Biochemist: The target is CsgE, a curli assembly and transport component from Salmonella typhi: NEVEVEVPGLLTDHTVSSIGHEFYRAFSDKWESEYTGNLTINERPSARWGSWITITVNQDVIFQTFLFPMKRDFEKTVVFALAQTEEALNRRQIDQTLLSTSDLARDEF

The starting binder is a nanobody: QLQLVESGGGLVQAGGSLRLSCTASGRSFPMGWFRQGPGKEREFVALILVRSGRTYYADSVKGRFTISRDNAKNTLYLQMNSLKSEDTAVYYCAAFGFGLPYGEENTYWGKGTRVTVSS

Backbone model:
Amino acid sequence: NEVEVEVPGLLTDHTVSSIGHEFYRAFSDKWESEYTGNLTINERPSARWGSWITITVNQDVIFQTFLFPMKRDFEKTVVFALAQTEEALNRRQIDQTLLSTSDLARDEF
Amino acid sequence: QLQLVESGGGLVQAGGSLRLSCTASGRSFPMGWFRQGPGKEREFVALILVRSGRTYYADSVKGRFTISRDNAKNTLYLQMNSLKSEDTAVYYCAAFGFGLPYGEENTYWGKGTRVTVSS
């Protein structure tokens, strides 16, 4: 009973501020990875300084950055998020495959 | 250990072209180019991902610069066409790590190669 999940990659918007939503839109517009799992963009606003953004898979943070309120370095921040998130996902998929294989071998005895 | 060695910089007239190279040793990473003009902060130029080969460019260079990579030689290239005086800078090769800290703090840098565009 192999279940093949054909759900397109899910990118979930958990941002709350105007600049957070802009980050989400810029990221999602350019996100073309073949990753099919669930990816969430989260925001923790700061009252004084802007917002912390995290990108998570299954509650694990795989990328984190700060958004400044005047969009300082905004383009660069989006580009780094795209690049480093894709690299992190590739690493996680390799690790997850190895972990699942080990669990399967051990559990089937 | 990762080492990055840039080459290809020089003096060129406006409208001209140059091709920068960066040879990396070690593991493959997403790689890119940054530049620092006189009296300015280092700014992003271009990026290429290791697996997909997808590229990203700063708005100021789109359509004029092309980043590429020869995986067999582990060499990153930047083809710079239609050069303008505003492109005068030291160009740095970068390789991007993952994990904390993210961004420029988790990035390996070359020594840079100087590009001067005269009018």

Numbering each chain sequentially, without an antibody scheme, where do they meet?

Structural biologist: Mostly along a target helix. Its Val79, Phe80, Leu82 and Ala83 form a hydrophobic patch, with Glu75 and Lys76 at one end and Glu86, Glu87, Asn90 and Arg91 at the other. Nearby lies the target strand from Val61 to Gln64. All structures and binding outcomes here are computational estimates, not measurements.

Biochemist: What does changing binder asparagine 106 to phenylalanine do?

Structural biologist: Asn106 only grazes target Gln84. The modelled interface deteriorates sharply. No reliable pose emerges, so contacts cannot explain why.

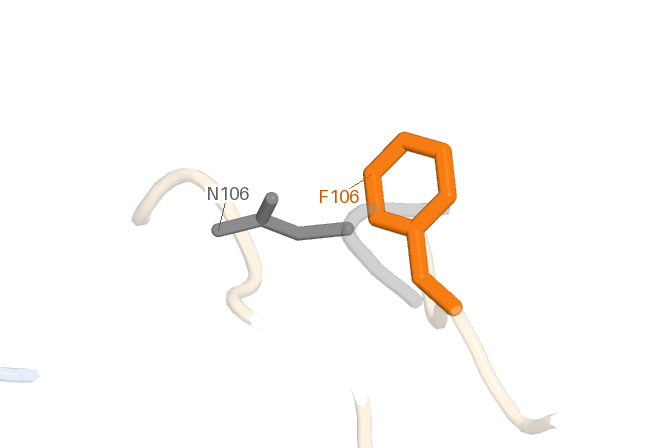
Asparagine 106 to phenylalanine, with the old side chain gray and the new orange; target residues, blue in other close-ups, are too distant to appear. Dashes in these pictures mark polar contacts in a single prediction; the discussion ignores those that don't recur across predictions.

Biochemist: And proline 30 to isoleucine with glutamate 104 to aspartate?

Structural biologist: Pro30 rests on target Glu87, while Glu104 pairs with target Lys76 and touches Phe80. The modelled interface improves greatly, making this the best design so far and the base for further mutants. The binder shifts, Ile30 settles against target Ala83 and Gln84, and Asp104 has no steady partner. Isoleucine may fit the helix better, but neither substitution is isolated.

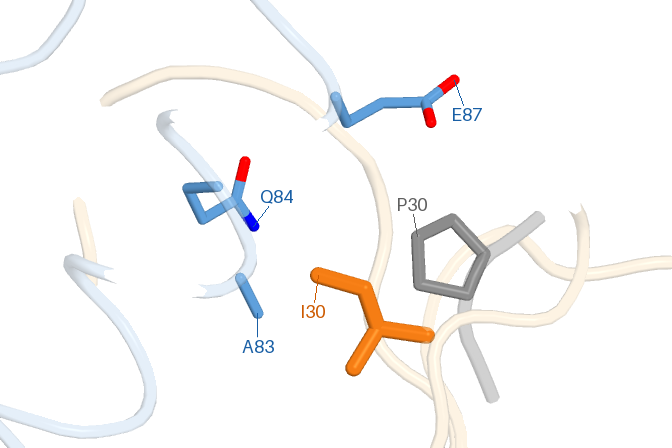
Proline 30 to isoleucine, with target Ala83, Gln84 and Glu87.

Biochemist: What about leucine 49 to valine with proline 101 to leucine?

Structural biologist: Leu49 touches target Ala83 and Glu86; Pro101 has no steady contact. The pair is predicted to be neutral and is not kept. Val49 retains only Ala83, and Leu101 reaches target Trp52 and Gln64, perhaps offsetting packing lost at binder Phe44.

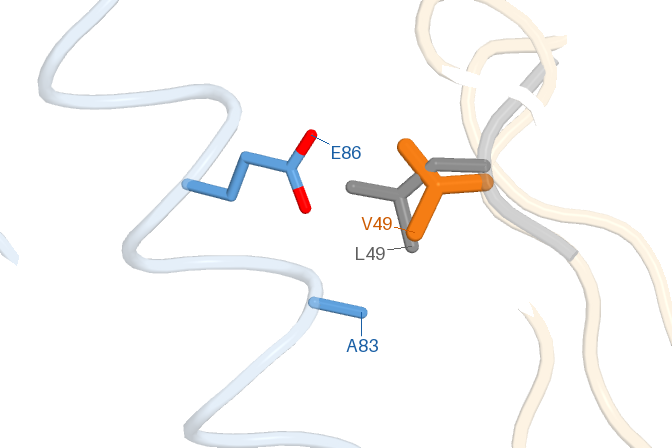
Leucine 49 to valine, with target Ala83 and Glu86.

Biochemist: Phenylalanine 98 to tyrosine with tyrosine 102 to phenylalanine?

Structural biologist: Phe98 lies against target Glu87, Ala88 and Arg91, and Tyr102 against target Lys76 and Phe80. Predicted binding is essentially unchanged. Tyr98 keeps the same partners, suggesting room for its hydroxyl, while Phe102 moves to the target strand.

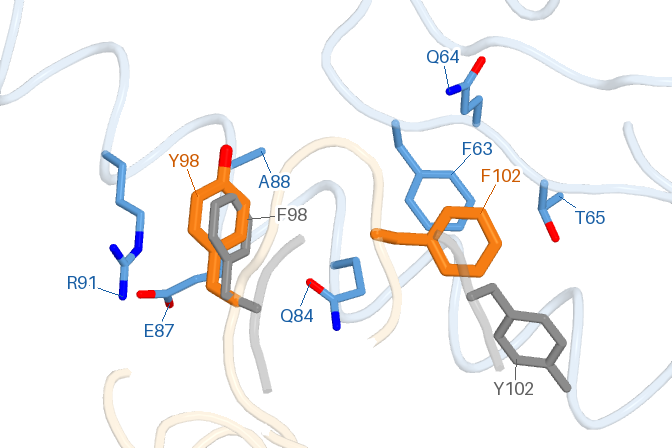
Phenylalanine 98 to tyrosine and tyrosine 102 to phenylalanine, with target Phe63, Gln64, Glu87 and Arg91.

Biochemist: How about arginine 51 to glutamine with glycine 99 to tyrosine?

Structural biologist: Arg51 hydrogen-bonds to target Asn90, and the Gly99 backbone to target Gln84. This mutant is predicted to impair binding. Both bonds disappear and Tyr99 finds no steady partner, so either substitution could be responsible.

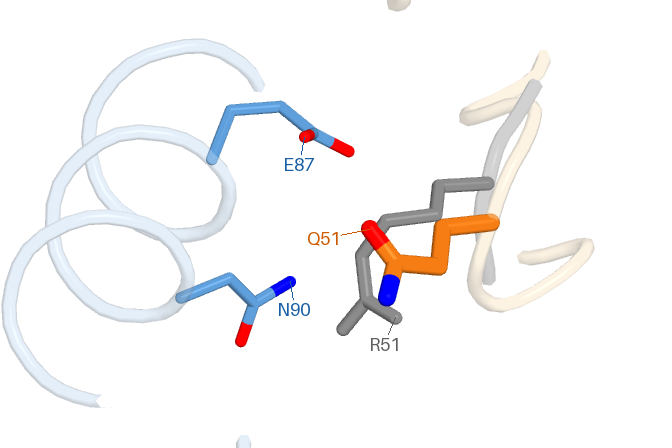
Arginine 51 to glutamine, with target Glu87 and Asn90.

Biochemist: Phenylalanine 98 to aspartate alone?

Structural biologist: Replacing the ring that covers target Glu87, Ala88 and Arg91 is predicted to be slightly deleterious. Asp98 merely brushes target Gln84, which loses its hydrogen bond to the binder's Gly97 backbone. A short acid probably covers this surface poorly.

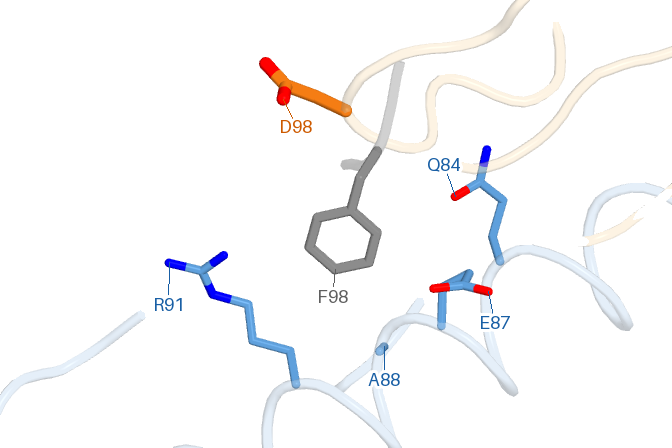
Phenylalanine 98 to aspartate, with target Gln84, Glu87, Ala88 and Arg91.

Biochemist: And tyrosine 102 to phenylalanine alone?

Structural biologist: Tyr102 leans on target Lys76 and Phe80. The modelled interface holds steady. Phenylalanine keeps both contacts, so the hydroxyl appears dispensable.

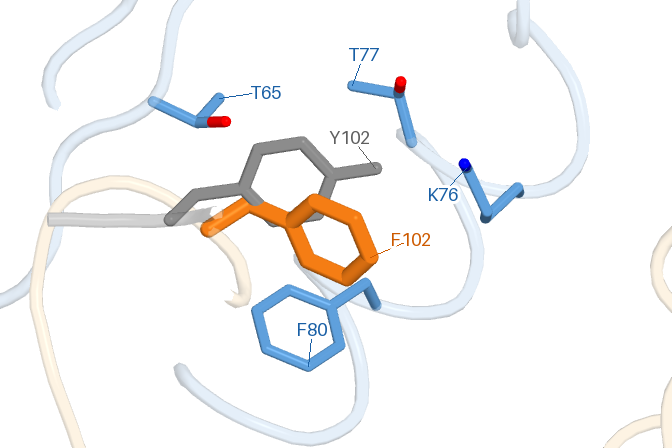
Tyrosine 102 to phenylalanine, with target Lys76 and Phe80.

Biochemist: What of arginine 51 to glutamate with phenylalanine 98 to glutamate?

Structural biologist: Arg51 engages target Asn90, and Phe98 covers target Glu87, Ala88 and Arg91. The pair is predicted to be strongly deleterious. Glu98 forms a salt bridge with Arg91, but Glu51 sits near Glu87, and binder Ser52 loses its bond to target Glu86. Repulsion from this acidic patch plausibly contributes.

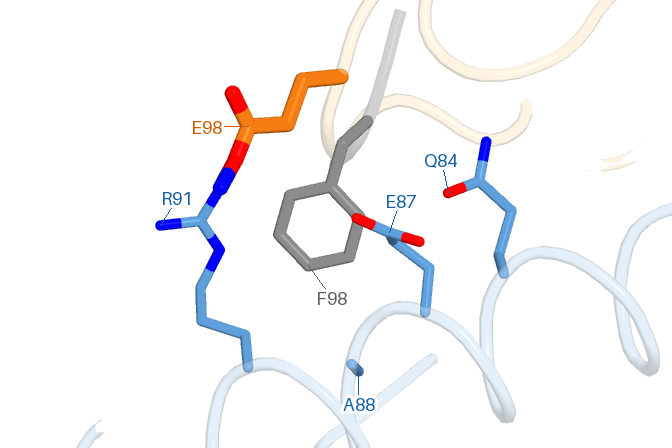
Phenylalanine 98 to glutamate, with target Glu87, Ala88 and Arg91.

Biochemist: Suppose we combine isoleucine 30 to proline, phenylalanine 98 to tyrosine, proline 101 to leucine and tyrosine 102 to phenylalanine?

Structural biologist: Ile30 touches target Ala83 and Gln84, Phe98 and Tyr102 meet opposite ends of the helical site, and Pro101 lacks a steady partner. The modelled interface deteriorates severely, leaving no dependable pose. The other substitutions all appear in neutral mutants, so suspicion falls on Pro30, though the combination could matter.

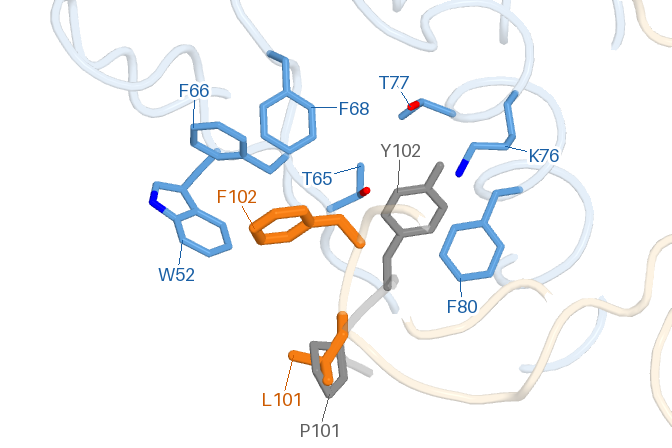
Tyrosine 102 to phenylalanine and proline 101 to leucine, with target Trp52, Thr65, Lys76 and Phe80.

Biochemist: Phenylalanine 29 to glutamate, leucine 49 to valine, arginine 51 to serine and leucine 100 to serine?

Structural biologist: In that order, the old residues touch target Glu87 and Arg91; Ala83 and Glu86; Asn90; and Phe63 and Gln64. The set is predicted to be neutral. Glu29 pairs with target Arg91 despite nearby Glu87, and Ser51 hydrogen-bonds to that glutamate. Binder Pro101 takes over strand packing, so gains may balance losses.

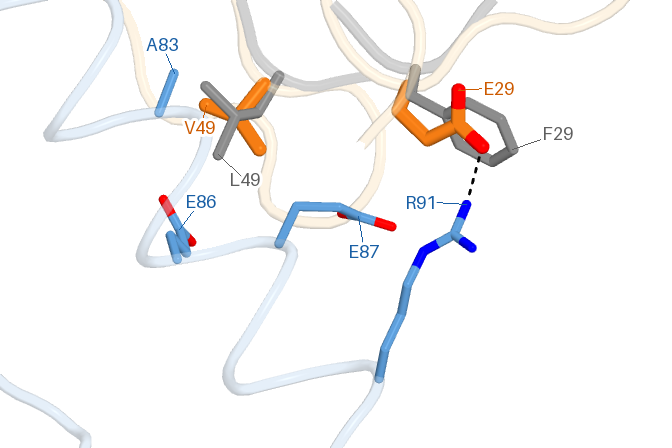
Phenylalanine 29 to glutamate and leucine 49 to valine, with target Ala83, Glu86, Glu87 and Arg91.

Biochemist: And serine 52 to arginine with phenylalanine 98 to tyrosine?

Structural biologist: Ser52 hydrogen-bonds to target Glu86, and Phe98 meets target Glu87, Ala88 and Arg91. This is predicted to impair binding greatly, even though Arg52 forms salt bridges with target Glu34 and Glu86. Tyr98 is tolerated elsewhere, so arginine's bulk is the likelier cause, but the contacts do not clearly explain it.

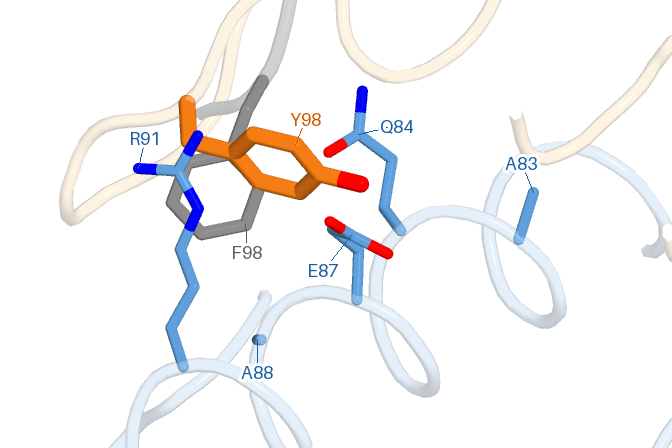
Phenylalanine 98 to tyrosine, with target Gln84, Glu87 and Arg91.

Biochemist: Phenylalanine 98 to proline?

Structural biologist: The ring spans target Glu87, Ala88 and Arg91. Its replacement is predicted to be neutral. Pro98 keeps only Arg91, while binder Ile30 and Leu49 pick up Glu87, apparently making an aromatic residue optional.

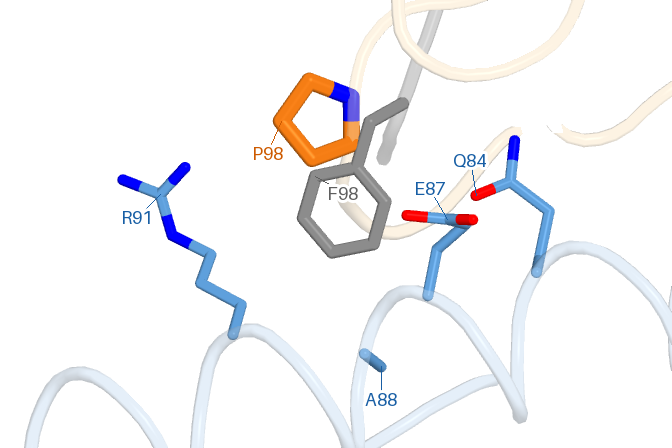
Phenylalanine 98 to proline, with target Glu87, Ala88 and Arg91.

Biochemist: Leucine 49 to valine with phenylalanine 98 to tyrosine?

Structural biologist: Leu49 contacts target Ala83 and Glu86, and Phe98 the target's Glu87, Ala88 and Arg91. The modelled interface fares about the same. Val49 retains Ala83 and Tyr98 keeps the ring's partners, consistent with conservative substitutions.

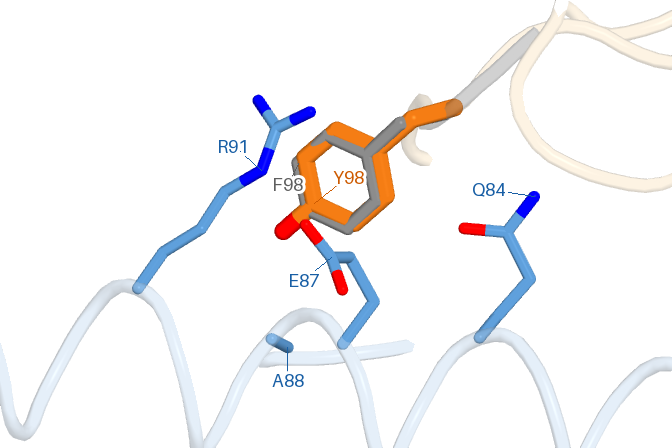
Phenylalanine 98 to tyrosine, with target Glu87, Ala88 and Arg91.

Biochemist: What happens with tyrosine 102 to aspartate?

Structural biologist: Tyr102 sits against target Lys76 and Phe80. Predicted binding hardly moves. Asp102 forms a salt bridge with Lys76, which may compensate for the lost ring.

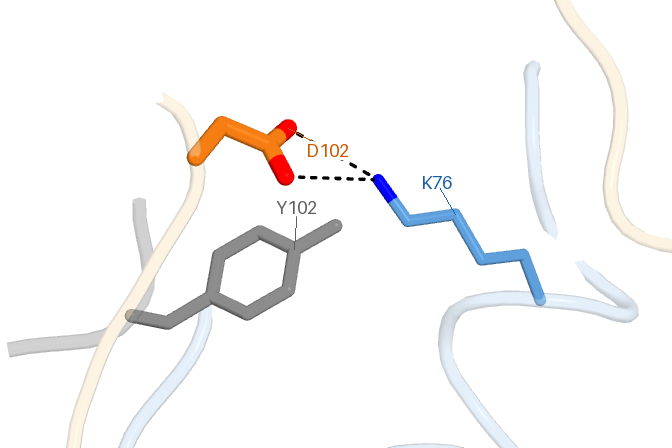
Tyrosine 102 to aspartate beside target Lys76, with the old binder overlaid on the new pose.

Biochemist: Isoleucine 30 to histidine, leucine 47 to tryptophan, arginine 54 to lysine and glycine 99 to arginine?

Structural biologist: Ile30 and Leu47 cover target Val79, Phe80, Ala83 and Gln84. Arg54 bridges target Glu32 and Glu86, and the Gly99 backbone bonds to target Gln84. The combination is predicted to be highly deleterious, and the binder cannot be placed reliably. Larger side chains may crowd the helix, but none can be singled out.

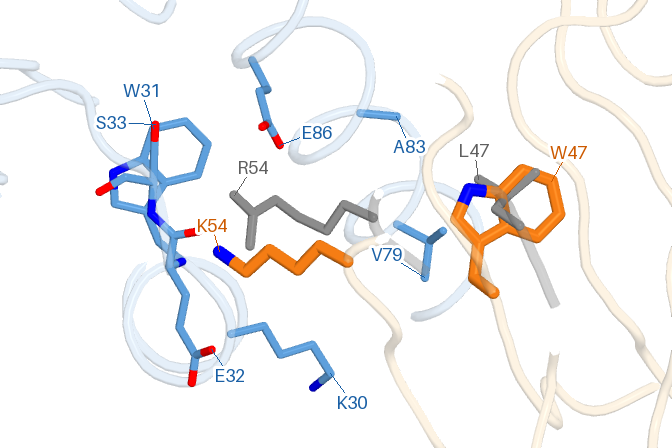
Arginine 54 to lysine and leucine 47 to tryptophan, with target Glu32, Val79, Ala83 and Glu86.

Biochemist: And leucine 49 to valine alone?

Structural biologist: Leu49 touches target Ala83 and Glu86. The substitution is predicted to be slightly beneficial and joins the best design so far. Val49 keeps Ala83 and releases Glu86. A shorter hydrophobe may sit better beside that charge, although the benefit is not evident in the earlier combinations.

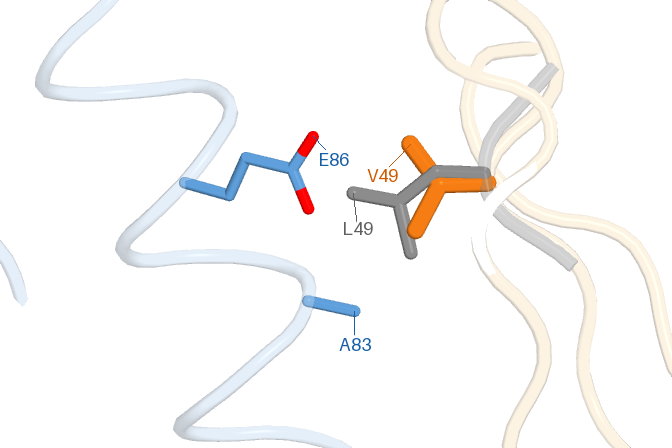
Leucine 49 to valine, with target Ala83 and Glu86.

Biochemist: Phenylalanine 29 to serine, phenylalanine 96 to threonine, tyrosine 102 to leucine and asparagine 106 to phenylalanine?

Structural biologist: Phe29 touches target Glu87 and Arg91, and Phe96 target Phe80; Tyr102 and Asn106 now lack steady contacts. The modelled interface improves slightly, and all four carry forward. In a shifted pose, Leu102 lies along target Val61 to Gln64, Thr96 and Phe106 meet target Phe80, and binder Glu105 pairs with target Lys76. Ser29 makes little contact. Phe106 alone is predicted to harm the starting design, so context matters; perhaps the smaller Thr96 makes room.

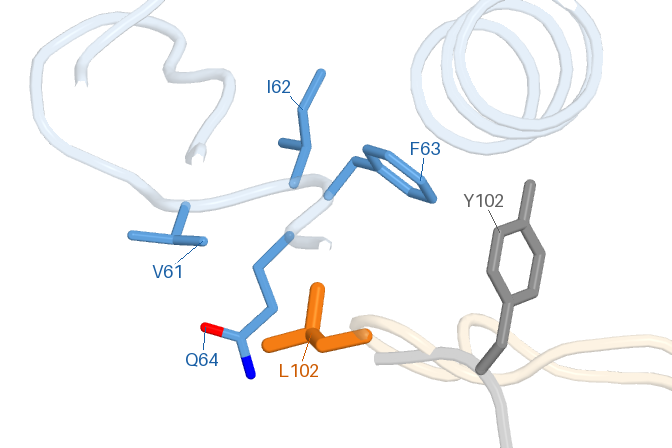
Tyrosine 102 to leucine beside target Val61 to Gln64, with the old binder overlaid on the new pose.

Biochemist: What about valine 49 to methionine, arginine 54 to asparagine, aspartate 104 to methionine and glutamate 105 to methionine?

Structural biologist: Val49 touches target Ala83 and Glu87, and Asp104 skims target Phe80 and Gln84. Arg54 and Glu105 form salt bridges with target Glu86 and Lys76, respectively. The modelled interface deteriorates greatly. The pose shifts, Met49 and Met105 lie against the helix, and Asn54 hydrogen-bonds to Glu86. The added packing probably cannot replace both salt bridges.

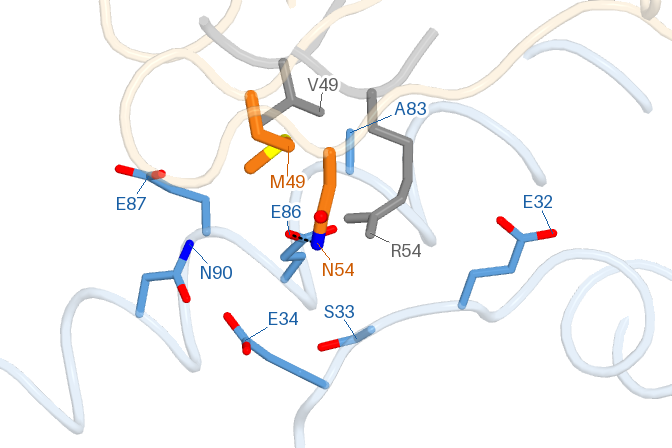
Valine 49 to methionine and arginine 54 to asparagine, with target Ala83, Glu86 and Glu87.

Biochemist: Leucine 47 to isoleucine with arginine 51 to histidine?

Structural biologist: Leu47 covers target Val79 and Phe80, while Arg51 pairs with target Glu86 and Glu87 and bonds to Asn90. The mutant is predicted to be neutral and is not kept. Ile47 preserves the packing, and His51 hydrogen-bonds to both glutamates, apparently an adequate exchange.

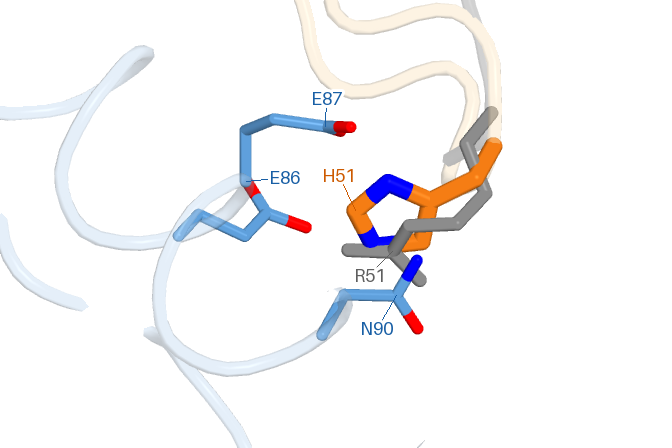
Arginine 51 to histidine, with target Glu86, Glu87 and Asn90.

Biochemist: Which design comes out best overall?

Structural biologist: The one carrying Ser29, Ile30, Val49, Thr96, Leu102, Asp104 and Phe106. Its interface is confidently modelled, and it is predicted to bind far better than the start: QLQLVESGGGLVQAGGSLRLSCTASGRSSIMGWFRQGPGKEREFVALIVVRSGRTYYADSVKGRFTISRDNAKNTLYLQMNSLKSEDTAVYYCAATGFGLPLGDEFTYWGKGTRVTVSS

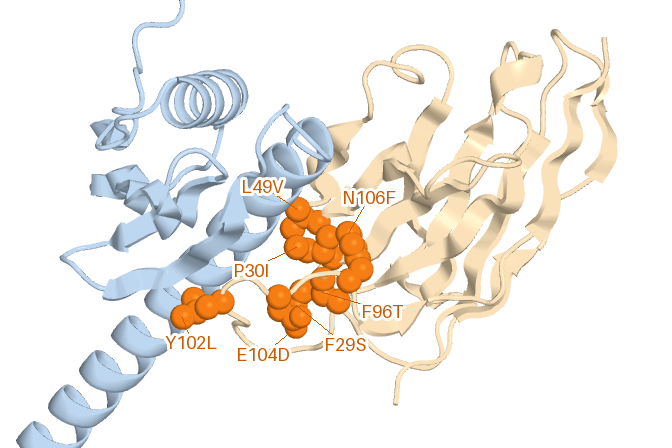
The final complex, with the target pale blue, the binder pale orange and substituted side chains as orange spheres.

Biochemist: So what does this target want from a binder?

Structural biologist: The predictions favor hydrophobic cover from target Val79 to Ala83, supplied by aliphatic binder residues at 30, 47 and 49 and aromatics at 44 and 56. Leu102 on the target strand and Phe106 on target Phe80 are favored only as part of a combination, and binder positions 98 and 102 tolerate varied side chains.

At the edges, the predictions favor basic or hydrogen-bonding binder residues facing target Glu86 and Glu87, as with Arg51, a small Ser52 and Arg54, plus binder Glu105 opposite target Lys76. Mostly on the evidence of combined substitutions, they discourage an acid at binder 51, proline at 30, bulky residues at 47, 52 or 99, and trading the salt bridges for extra hydrophobic packing.